# Antibody Fv variants against an actinomycete translation initiation inhibitor

The target was a protein from Actinomycetes annotated as a translation initiation inhibitor, or possibly one domain of it. Its binding site combined a helical face with neighbouring loops and strands.

Target sequence: MTIERVKPEGLAPAHGYAHATIATGTRLVHVGGQIANDIDGAIPSPGDHRAQAELALRNLVTALEAAGGQPSDLANITVYIVGLDPRTQEETFAGYGAAAAELKVRSTGFAVIGVAALGHPDALIELTATAVLD

Starting Fv: VH: QVQLVQSGAEVKKPGASVKVSCKASGYFFTHNFMHWVRQAPGQGLEWMGYIDPQDGETKYHQNFKDRVTMTRDTSISTAYMELSRLRSDDTAVYYCAREGMVLRGAGAFDYWGQGTTVTVSS VL: DIVMSQSPSSLSASVGDRVTITCKSSQSLFDSSLKRNLLAWYQQKPGKSPKLLIYWASDRKSGVPDRFSGSGSGTDFTLTISSLQPEDFATYYCQQYYDGYTFGQGTKLEIK

This is the structural model for those sequences.
């Protein structure tokens, strides 16, 4: 299963992400928003962008695997961050990167968006994604 | 924790080649550009180029573009820099450095390898 | 290449001093889309690799003591150490990453 990364001539070079991905298959998976909650719905790491990014990506992969996918099937991920600034972005990418290394999540189409709040009052990070299966 | 571990010191004769390795851990190797920077004894830092580990695409500084080759092996999370036709003024410490993730534009180098000393002497 | 000029090239100071190092670029480093200056500062101790201190001209890397601060815009940038500590004796480099990647020649900070 190969996801093609597109390098458009008319855009500035992407450093560490893809401007677009082309995924080919017969089933589209929409991974609903994942936050850093445990099975009881509590967030064990309030105030901690790094820990929340790590657990949220782990939860994303869990949801994807329940749908029959694997991390290599991911085409696009959107990151929502409460309180986005240089420090919280740095902490978010540290947690995301650590989990991505463990779970083998490759570079995808990628967006980072600052938001005022998320649906859980302690949530600082939410991830959504799309994947394509054969 | 992010670590970049480089291969050991090398002693070479003029005209030879050297290949330096940089093994990454603590992050997903293909998420960040890898840069190579050298430092001659008593001198400043000189940027040599980068590789995108995702697809192997490179960009080299003009001073090195005819003699440097940057590659990677994603299966072992390792970047390589090979410098050919060595001269005595290539004696330097060679560093790998990871570009920090930003969504727009270039990033600063947030983690560096320990450096590899290359000595070129007749 | 964008030329980066540091001043002074060397400096002697005592523990507790306030130290200022300047860096000048041959063209503006301000990215109007990002509203950021693409300038970094690194610290290098003898025999060690460089360590990132400051990015975007004024943002401190996580774990860097708050006595280090960066300021400036456009072509003129300053690294300030507010109260010099024994471990701060090192060489400091600025770096532009606006167009290519160019380092200043370095400023060596020595104990007086």
């Amino acid at each position: 299963m190969t996801i093609e990364r597109v390098k458009p001539e008319g855009l500035a070079p992407a450093h560490g992400y893809a401007h677009a991905t082309i995924a080919t298959g017969t089933r589209l998976v929409h991974v609903g928003g994942q936050i850093a909650n445990d099975i009881d719905g509590a967030i064990p790491s309030p105030g901690d962008h790094r820990a929340q990014a790590e657990l949220a990506l782990r939860n994303l992969v869990t949801a994807l695997e329940a749908a029959g996918g694997q991390p290599s099937d991911l085409a696009n991920i959107t990151v929502y961050i409460v309180g986005l600034d240089p420090r919280t972005q740095e902490e978010t990418f540290a947690g995301y990167g650590a989990a991505a290394a463990e779970l083998k999540v490759r570079s995808t189409g990628f967006a980072v968006i600052g938001v005022a709040a998320l649906g859980h009052p302690d949530a600082l990070i939410e991830l959504t994604a799309t994947a394509v299966l054969d | 924790q992010v670590q970049l571990v480089q291969s050991g010191a090398e002693v070479k004769k003029p005209g030879a080649s050297v290949k330096v390795s940089c093994k990454a851990s603590g992050y997903f190797f293909t998420h960040n550009f890898m840069h190579w920077v050298r430092q001659a004894p008593g001198q400043g830092l000189e940027w040599m180029g980068y590789i995108d580990p995702q697809d192997g695409e490179t960009k080299y500084h003009q001073n090195f573009k005819d003699r440097v080759t940057m590659t990677r092996d994603t299966s072992i999370s390792t970047a390589y820099m090979e410098l050919s036709r060595l001269r005595s003024d290539d004696t330097a410490v060679y560093y790998c450095a990871r570009e920090g993730m930003v969504l727009r534009g270039a990033g600063a180098f947030d983690y560096w390898g320990q450096g590899t000393t290359v000595t070129v002497s007749s | 290449d964008i030329v980066m000029s540091q001043s002074p090239s060397s400096l002697s100071a005592s523990v507790g001093d306030r130290v200022t190092i300047t860096c000048k670029s041959s063209q503006s480093l301000f990215d109007s889309s990002l509203k950021r200056n693409l300038l970094a500062w690194y610290q290098q101790k003898p025999g060690k690799s460089p360590k990132l201190l400051i990015y975007w001209a004024s943002d401190r890397k996580s774990g860097v003591p708050d006595r280090f601060s960066g300021s400036g815009s456009g072509t003129d940038f300053t690294l300030t150490i507010s109260s010099l500590q024994p471990e701060d004796f090192a060489t400091y480099y600025c770096q532009q990453y606006y167009d290519g990647y160019t380092f200043g020649q370095g400023t060596k900070l020595e104990i007086k």

Every structure and change in binding described here was computed, so each is at best a plausible estimate and none is a measurement.

Binder residues are labelled HC (heavy chain) or LC (light chain) and numbered sequentially along each chain, while unlabelled residues belong to the target. Each candidate was made from and compared with the parent sequence, meaning the best design up to that point.

## 1. LC lysine 61 to leucine

Changing LC lysine 61 to leucine in CDR-L2 weakened predicted binding. The lysine had rested against Glu90 on the target's helix and formed a salt bridge with it, which leucine cannot do. The edited Fv could not be placed reliably on the target.

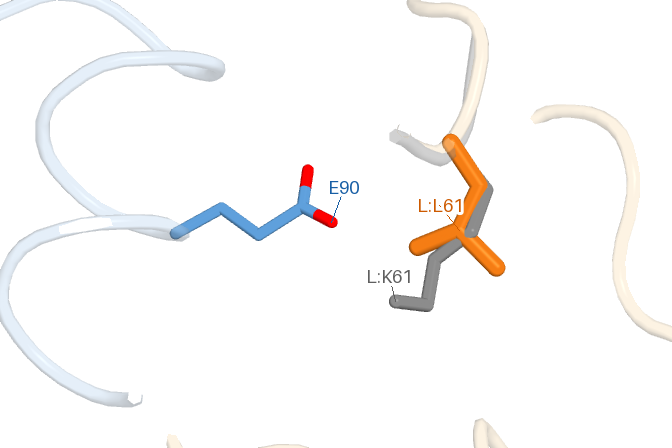
LC lysine 61 to leucine beside Glu90, with the old side chain gray, the new one orange and the target blue. In every panel, a dashed line is a polar contact in that particular model; a bond that most other predictions lack is treated as absent in the text.

## 2. LC lysine 61 to threonine

Predicted binding was also weaker with LC lysine 61 to threonine. No dependable binding arrangement emerged. Threonine is polar but short and neutral, so a hydroxyl was apparently no substitute for a charge that reached Glu90.

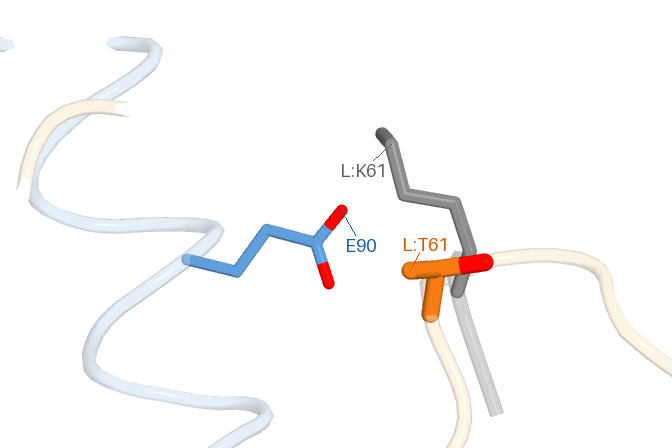
LC lysine 61 to threonine, with target Glu90.

## 3. LC lysine 61 to tyrosine

Editing LC lysine 61 to tyrosine gave weaker predicted binding. The geometry of the complex was again uncertain. Aliphatic, small polar and aromatic replacements had all fallen short, pointing to the salt bridge with Glu90 as their shared loss. The lysine stayed.

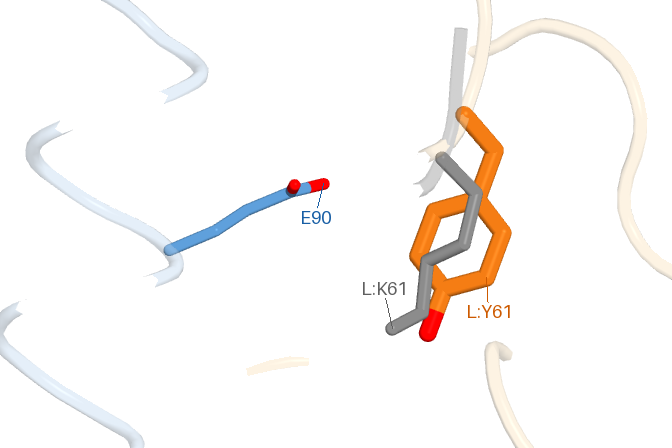
LC lysine 61 to tyrosine, with target Glu90.

## 4. HC glutamine 54 to aspartate

In CDR-H2, HC glutamine 54 to aspartate strengthened predicted binding and entered the parent sequence. Glutamine had lain against Arg5, whereas aspartate formed a salt bridge with Arg106. A negative charge probably suited this basic patch better than a neutral amide.

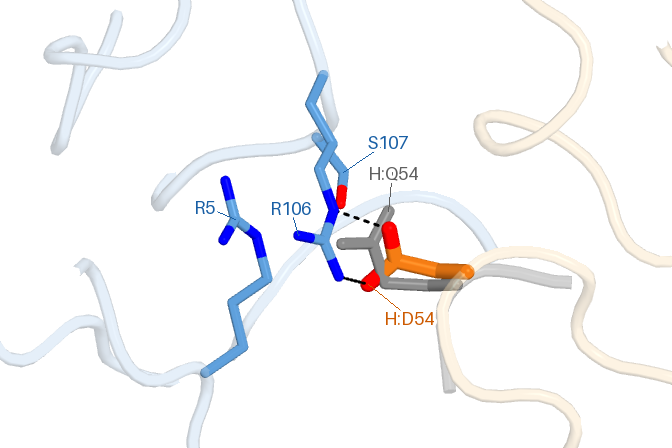
HC glutamine 54 to aspartate among target Arg5, Arg106 and Ser107.

## 5. HC alanine 106 to proline

The candidate carrying HC alanine 106 to proline was predicted to bind more strongly, and the edit was kept. Either residue only grazed His15, so contacts did not explain the gain. Proline restricts the backbone and may have steadied CDR-H3.

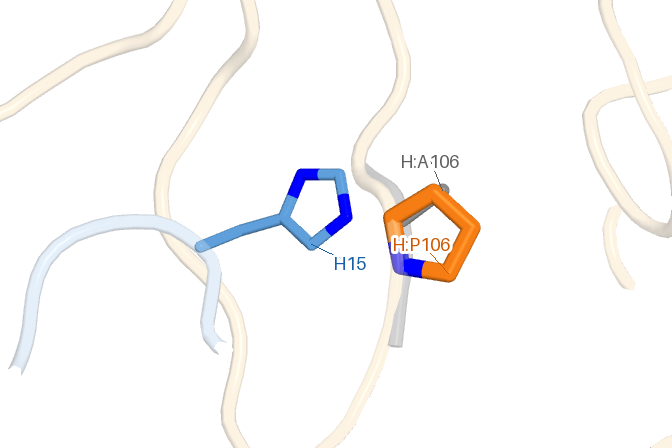
HC alanine 106 to proline near target His15.

## 6. HC glycine 105 to arginine

Changing HC glycine 105 to arginine made predicted binding far weaker. The glycine had scarcely met His15, and the arginine variant had no reliable placement. This part of CDR-H3 may have needed glycine's small size or unusual backbone freedom.

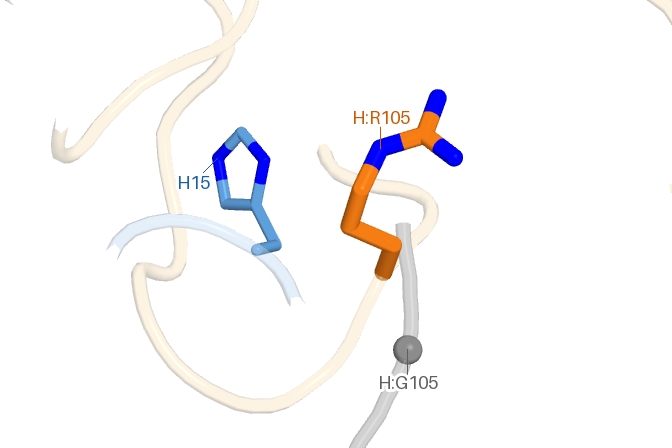
HC glycine 105 to arginine near target His15.

## 7. HC leucine 103 to tyrosine

With HC leucine 103 to tyrosine in CDR-H3, predicted binding grew stronger, and the edit was carried forward. In the parent sequence, leucine had contacted only Val112. Tyrosine also reached Tyr17, Phe93, Phe110 and Ala111, and hydrogen-bonded to the backbone of Phe110, while its own backbone bonded to Gln89. A ring with a polar tip seemed well matched to this largely hydrophobic patch.

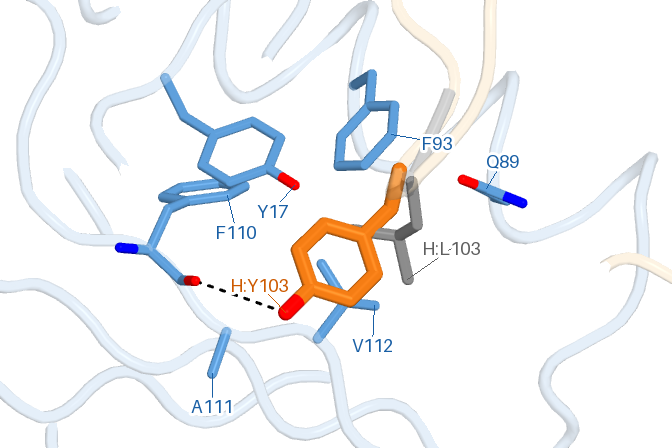
HC leucine 103 to tyrosine among target Tyr17, Gln89, Phe93, Phe110, Ala111 and Val112.

## 8. HC arginine 104 to tyrosine

The neighbouring edit, HC arginine 104 to tyrosine, weakened predicted binding. Where arginine had merely brushed Tyr17, tyrosine packed against it and hydrogen-bonded to the Phe110 backbone. However, HC Tyr103 lost its backbone bond to Gln89, suggesting that the added ring made its contacts at its neighbour's expense.

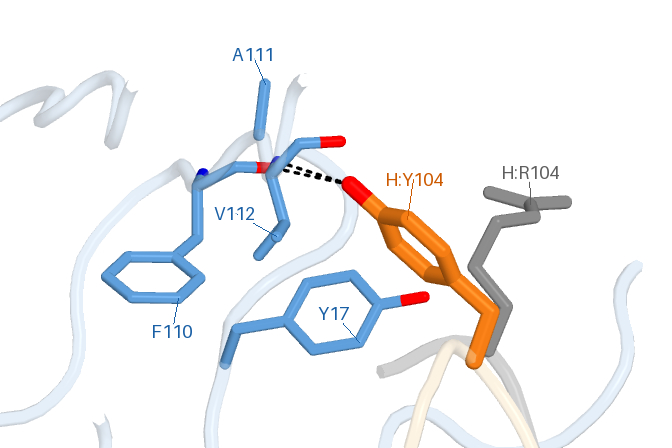
HC arginine 104 to tyrosine, with target Tyr17, Phe110, Ala111 and Val112.

## 9. HC phenylalanine 28 to glycine

Stronger predicted binding followed HC phenylalanine 28 to glycine in CDR-H1, and this candidate became the parent sequence. The ring had covered Ala100, Ala101, Lys104, Val105 and Arg106, whereas glycine made a backbone-to-backbone hydrogen bond with Gly97. HC Tyr27 also settled against Gly97, and hydrogen bonds appeared from HC Thr30 to Ser107 and from HC Asp54 to Arg106. Removing bulk may have let the loop sit closer to the helix.

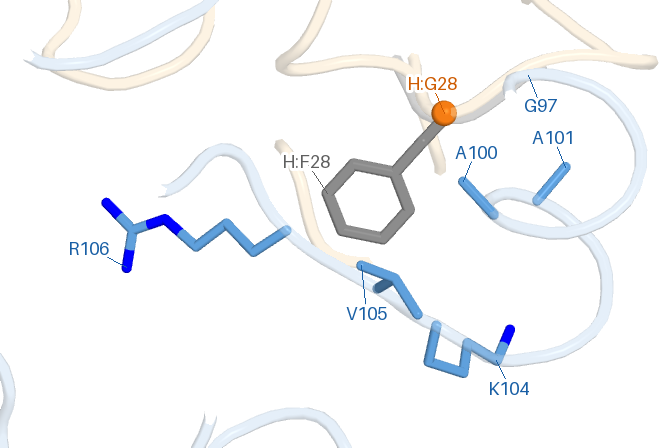
HC phenylalanine 28 to glycine, with target Gly97, Ala100, Ala101, Lys104, Val105 and Arg106.

## 10. HC glycine 26 to threonine and glycine 105 to leucine

Together, HC glycine 26 to threonine and HC glycine 105 to leucine left predicted binding far weaker. HC position 26 remained at the fringe of the helix, and the leucine found no lasting partner. HC Tyr27 and HC Thr30 lost their recent contacts, although CDR-H3 gained packing against Phe93 and Tyr17. Candidate 6 cast suspicion on the leucine, but neither edit was tested alone.

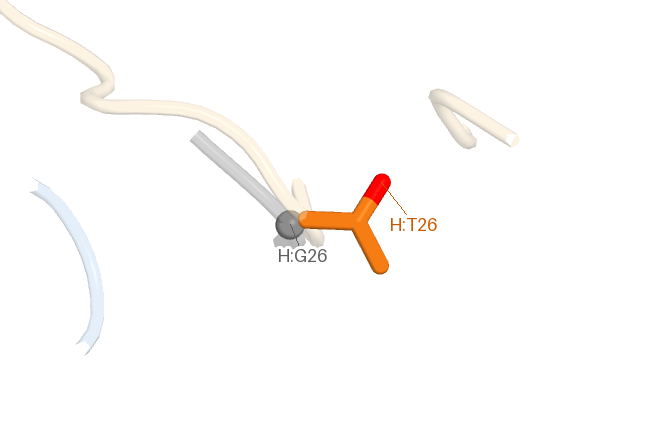
HC glycine 26 to threonine, with no target residue near enough to be drawn.

## 11. HC tyrosine 103 to lysine and LC aspartate 59 to asparagine

Predicted binding was much weaker when HC tyrosine 103 to lysine accompanied LC aspartate 59 to asparagine. Lysine retained the contact with Tyr17 but gave up Phe110, Ala111, Val112 and the bond to Gln89. The asparagine, in CDR-L2, lay against Pro86 as aspartate had. Losing the ring was the likelier cause, though it was not isolated.

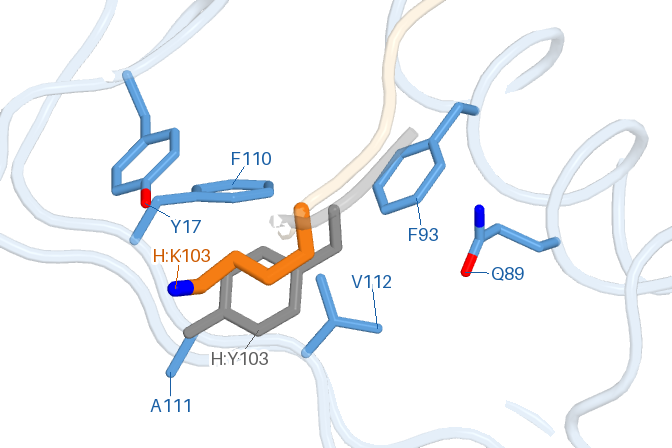
HC tyrosine 103 to lysine among target Tyr17, Gln89, Phe93, Phe110, Ala111 and Val112.

## 12. HC glutamate 99 to asparagine

Editing HC glutamate 99 to asparagine in CDR-H3 greatly weakened predicted binding. Glutamate had packed against His15 and hydrogen-bonded to it, while the shorter, neutral asparagine hardly reached it. HC Tyr103 also lost its bond to Gln89, so the glutamate may have helped position the whole loop.

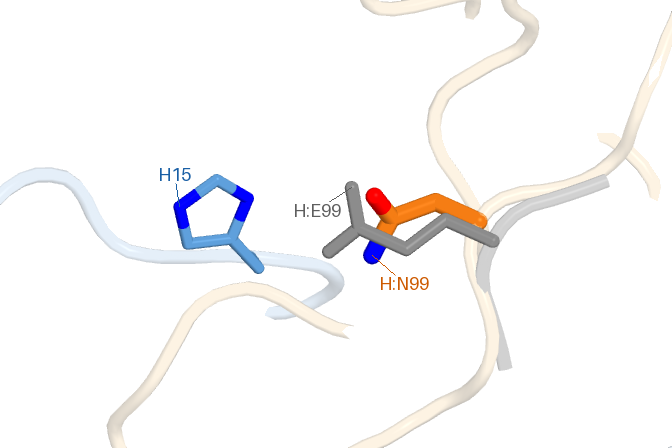
HC glutamate 99 to asparagine beside target His15.

## 13. HC tyrosine 27 to valine

Predicted binding was essentially unchanged by HC tyrosine 27 to valine in CDR-H1, and the parent sequence stood. Packing against Gly97 gave way to a faint contact with Ala101. HC Thr30 and HC His31 lost hydrogen bonds, perhaps offset by new contacts from HC His31 to Gly16 and from HC Asp54 to Ser107.

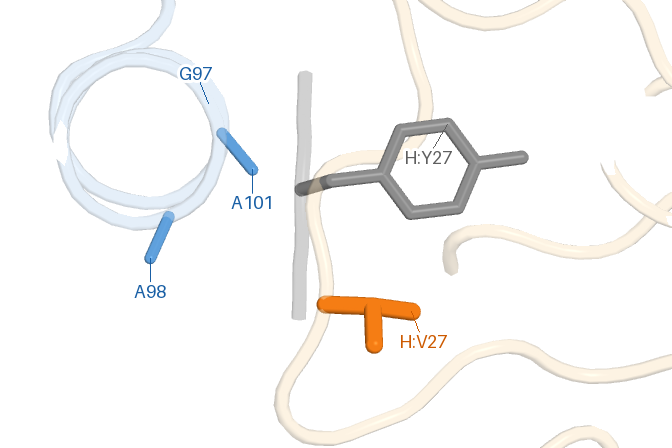
HC tyrosine 27 to valine, with target Gly97, Ala98 and Ala101.

## 14. HC glycine 26 to tyrosine and tyrosine 103 to threonine

Combining HC glycine 26 to tyrosine with HC tyrosine 103 to threonine produced far weaker predicted binding. The new tyrosine only skimmed Ala98 and Ala101, and HC Tyr27 came away from Gly97. The small threonine kept just Val112 from the hydrophobic patch. That lost coverage was a plausible cause, but either edit could have contributed.

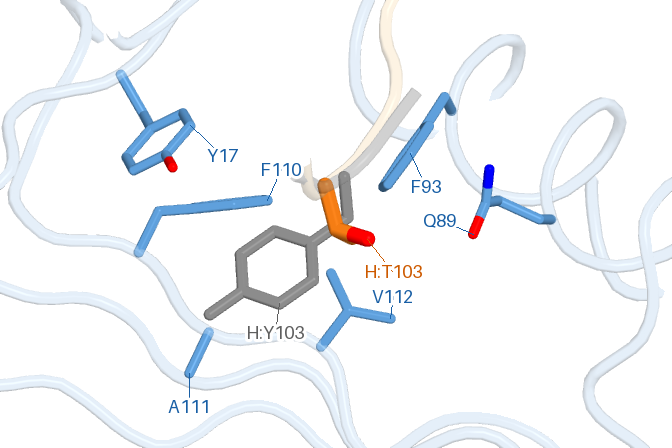
HC tyrosine 103 to threonine among target Tyr17, Gln89, Phe93, Phe110, Ala111 and Val112.

## 15. HC histidine 31 to leucine

Changing HC histidine 31 to leucine in CDR-H1 strengthened predicted binding, and the edit was retained. Both residues lay against Tyr96, Arg106 and Ser107, but leucine lacked histidine's hydrogen bond to the Val105 backbone. HC Tyr27, HC Thr30 and HC Asp54 also lost contacts. These losses did not explain the gain, though a nonpolar side chain may have been easier to bury beside Tyr96.

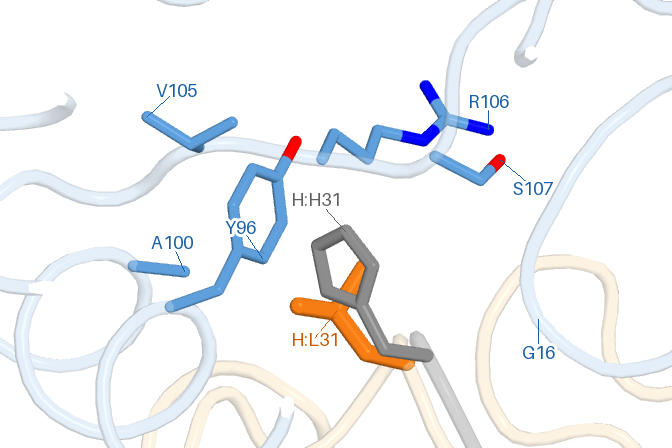
HC histidine 31 to leucine, with target Gly16, Tyr96, Ala100, Val105, Arg106 and Ser107.

## 16. HC methionine 101 to arginine

After HC methionine 101 to arginine in CDR-H3, predicted binding held about level, so methionine stayed. Arginine preserved packing against Phe93 and Phe110 and exchanged Tyr17 for Gly16, hydrogen-bonding to its backbone. The binder gained contacts with Gln89 and Arg106, but HC Tyr103 withdrew from Tyr17, Phe110 and Ala111. Gains and losses apparently cancelled.

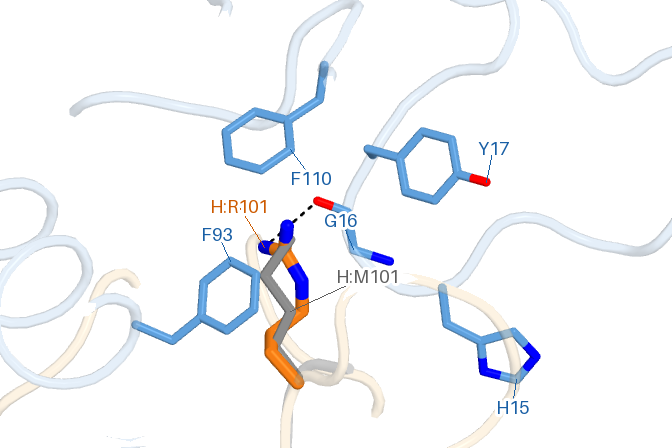
HC methionine 101 to arginine among target His15, Gly16, Tyr17, Phe93 and Phe110.

## 17. HC phenylalanine 33 to methionine and aspartate 54 to glutamate

Pairing HC phenylalanine 33 to methionine with HC aspartate 54 to glutamate gave stronger predicted binding, and both edits were kept. Methionine lay against His15 as the ring had, now joined by HC Tyr50. Glutamate maintained aspartate's links to Arg106 and Ser107, and added a salt bridge to Arg5, packing against both arginines and a hydrogen bond to the Ser107 backbone. Its longer reach may have helped, but the two edits' contributions could not be separated.

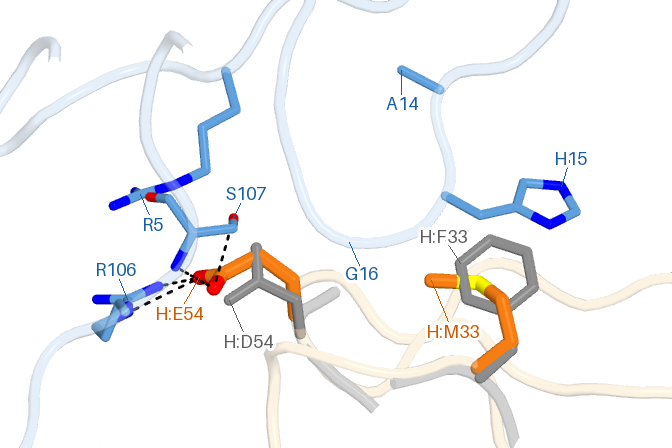
HC aspartate 54 to glutamate and HC phenylalanine 33 to methionine, with target Arg5, His15, Arg106 and Ser107.

## The resulting design

Candidate 17 was the best overall, with far stronger predicted binding than the start and a confidently modelled interface. It carried HC Gly28, HC Leu31, HC Met33, HC Glu54, HC Tyr103 and HC Pro106, with the LC unchanged.

Final Fv: VH: QVQLVQSGAEVKKPGASVKVSCKASGYGFTLNMMHWVRQAPGQGLEWMGYIDPEDGETKYHQNFKDRVTMTRDTSISTAYMELSRLRSDDTAVYYCAREGMVYRGPGAFDYWGQGTTVTVSS VL: DIVMSQSPSSLSASVGDRVTITCKSSQSLFDSSLKRNLLAWYQQKPGKSPKLLIYWASDRKSGVPDRFSGSGSGTDFTLTISSLQPEDFATYYCQQYYDGYTFGQGTKLEIK

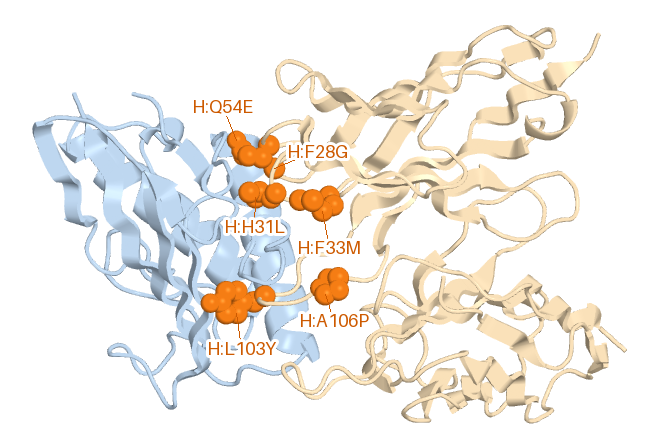
The final complex, with the target pale blue, the binder pale orange and side chains that differ from the start as orange spheres.

## What this target wants from a binder

The predictions favored a hydrophobic centre flanked by matched charges. Tyrosine was preferred at HC 103, covering Tyr17 and the strand from Phe110 to Val112, with HC Met101 alongside. Around that centre, they favored lysine at LC 61 for Glu90, glutamate at HC 99 for His15, and an acidic side chain at HC 54, where glutamate reached both Arg5 and Arg106. HC Asp52, HC Asp55 and HC Glu57 paired with Lys7, while LC Tyr55 and LC Trp56 lay against Pro86, though none of these was varied.

Loop shape appeared to matter too, with glycine favored at HC 28 and HC 105 and proline at HC 106. Leucine was preferred to histidine at HC 31, while valine at HC 27 and arginine at HC 101 were tolerated without benefit.

The predictions argued against neutralizing LC 61 or HC 99, enlarging HC 105, or placing another tyrosine at HC 104. Replacing HC Tyr103 or HC Gly26 also looked unfavorable, although that evidence came only from paired edits.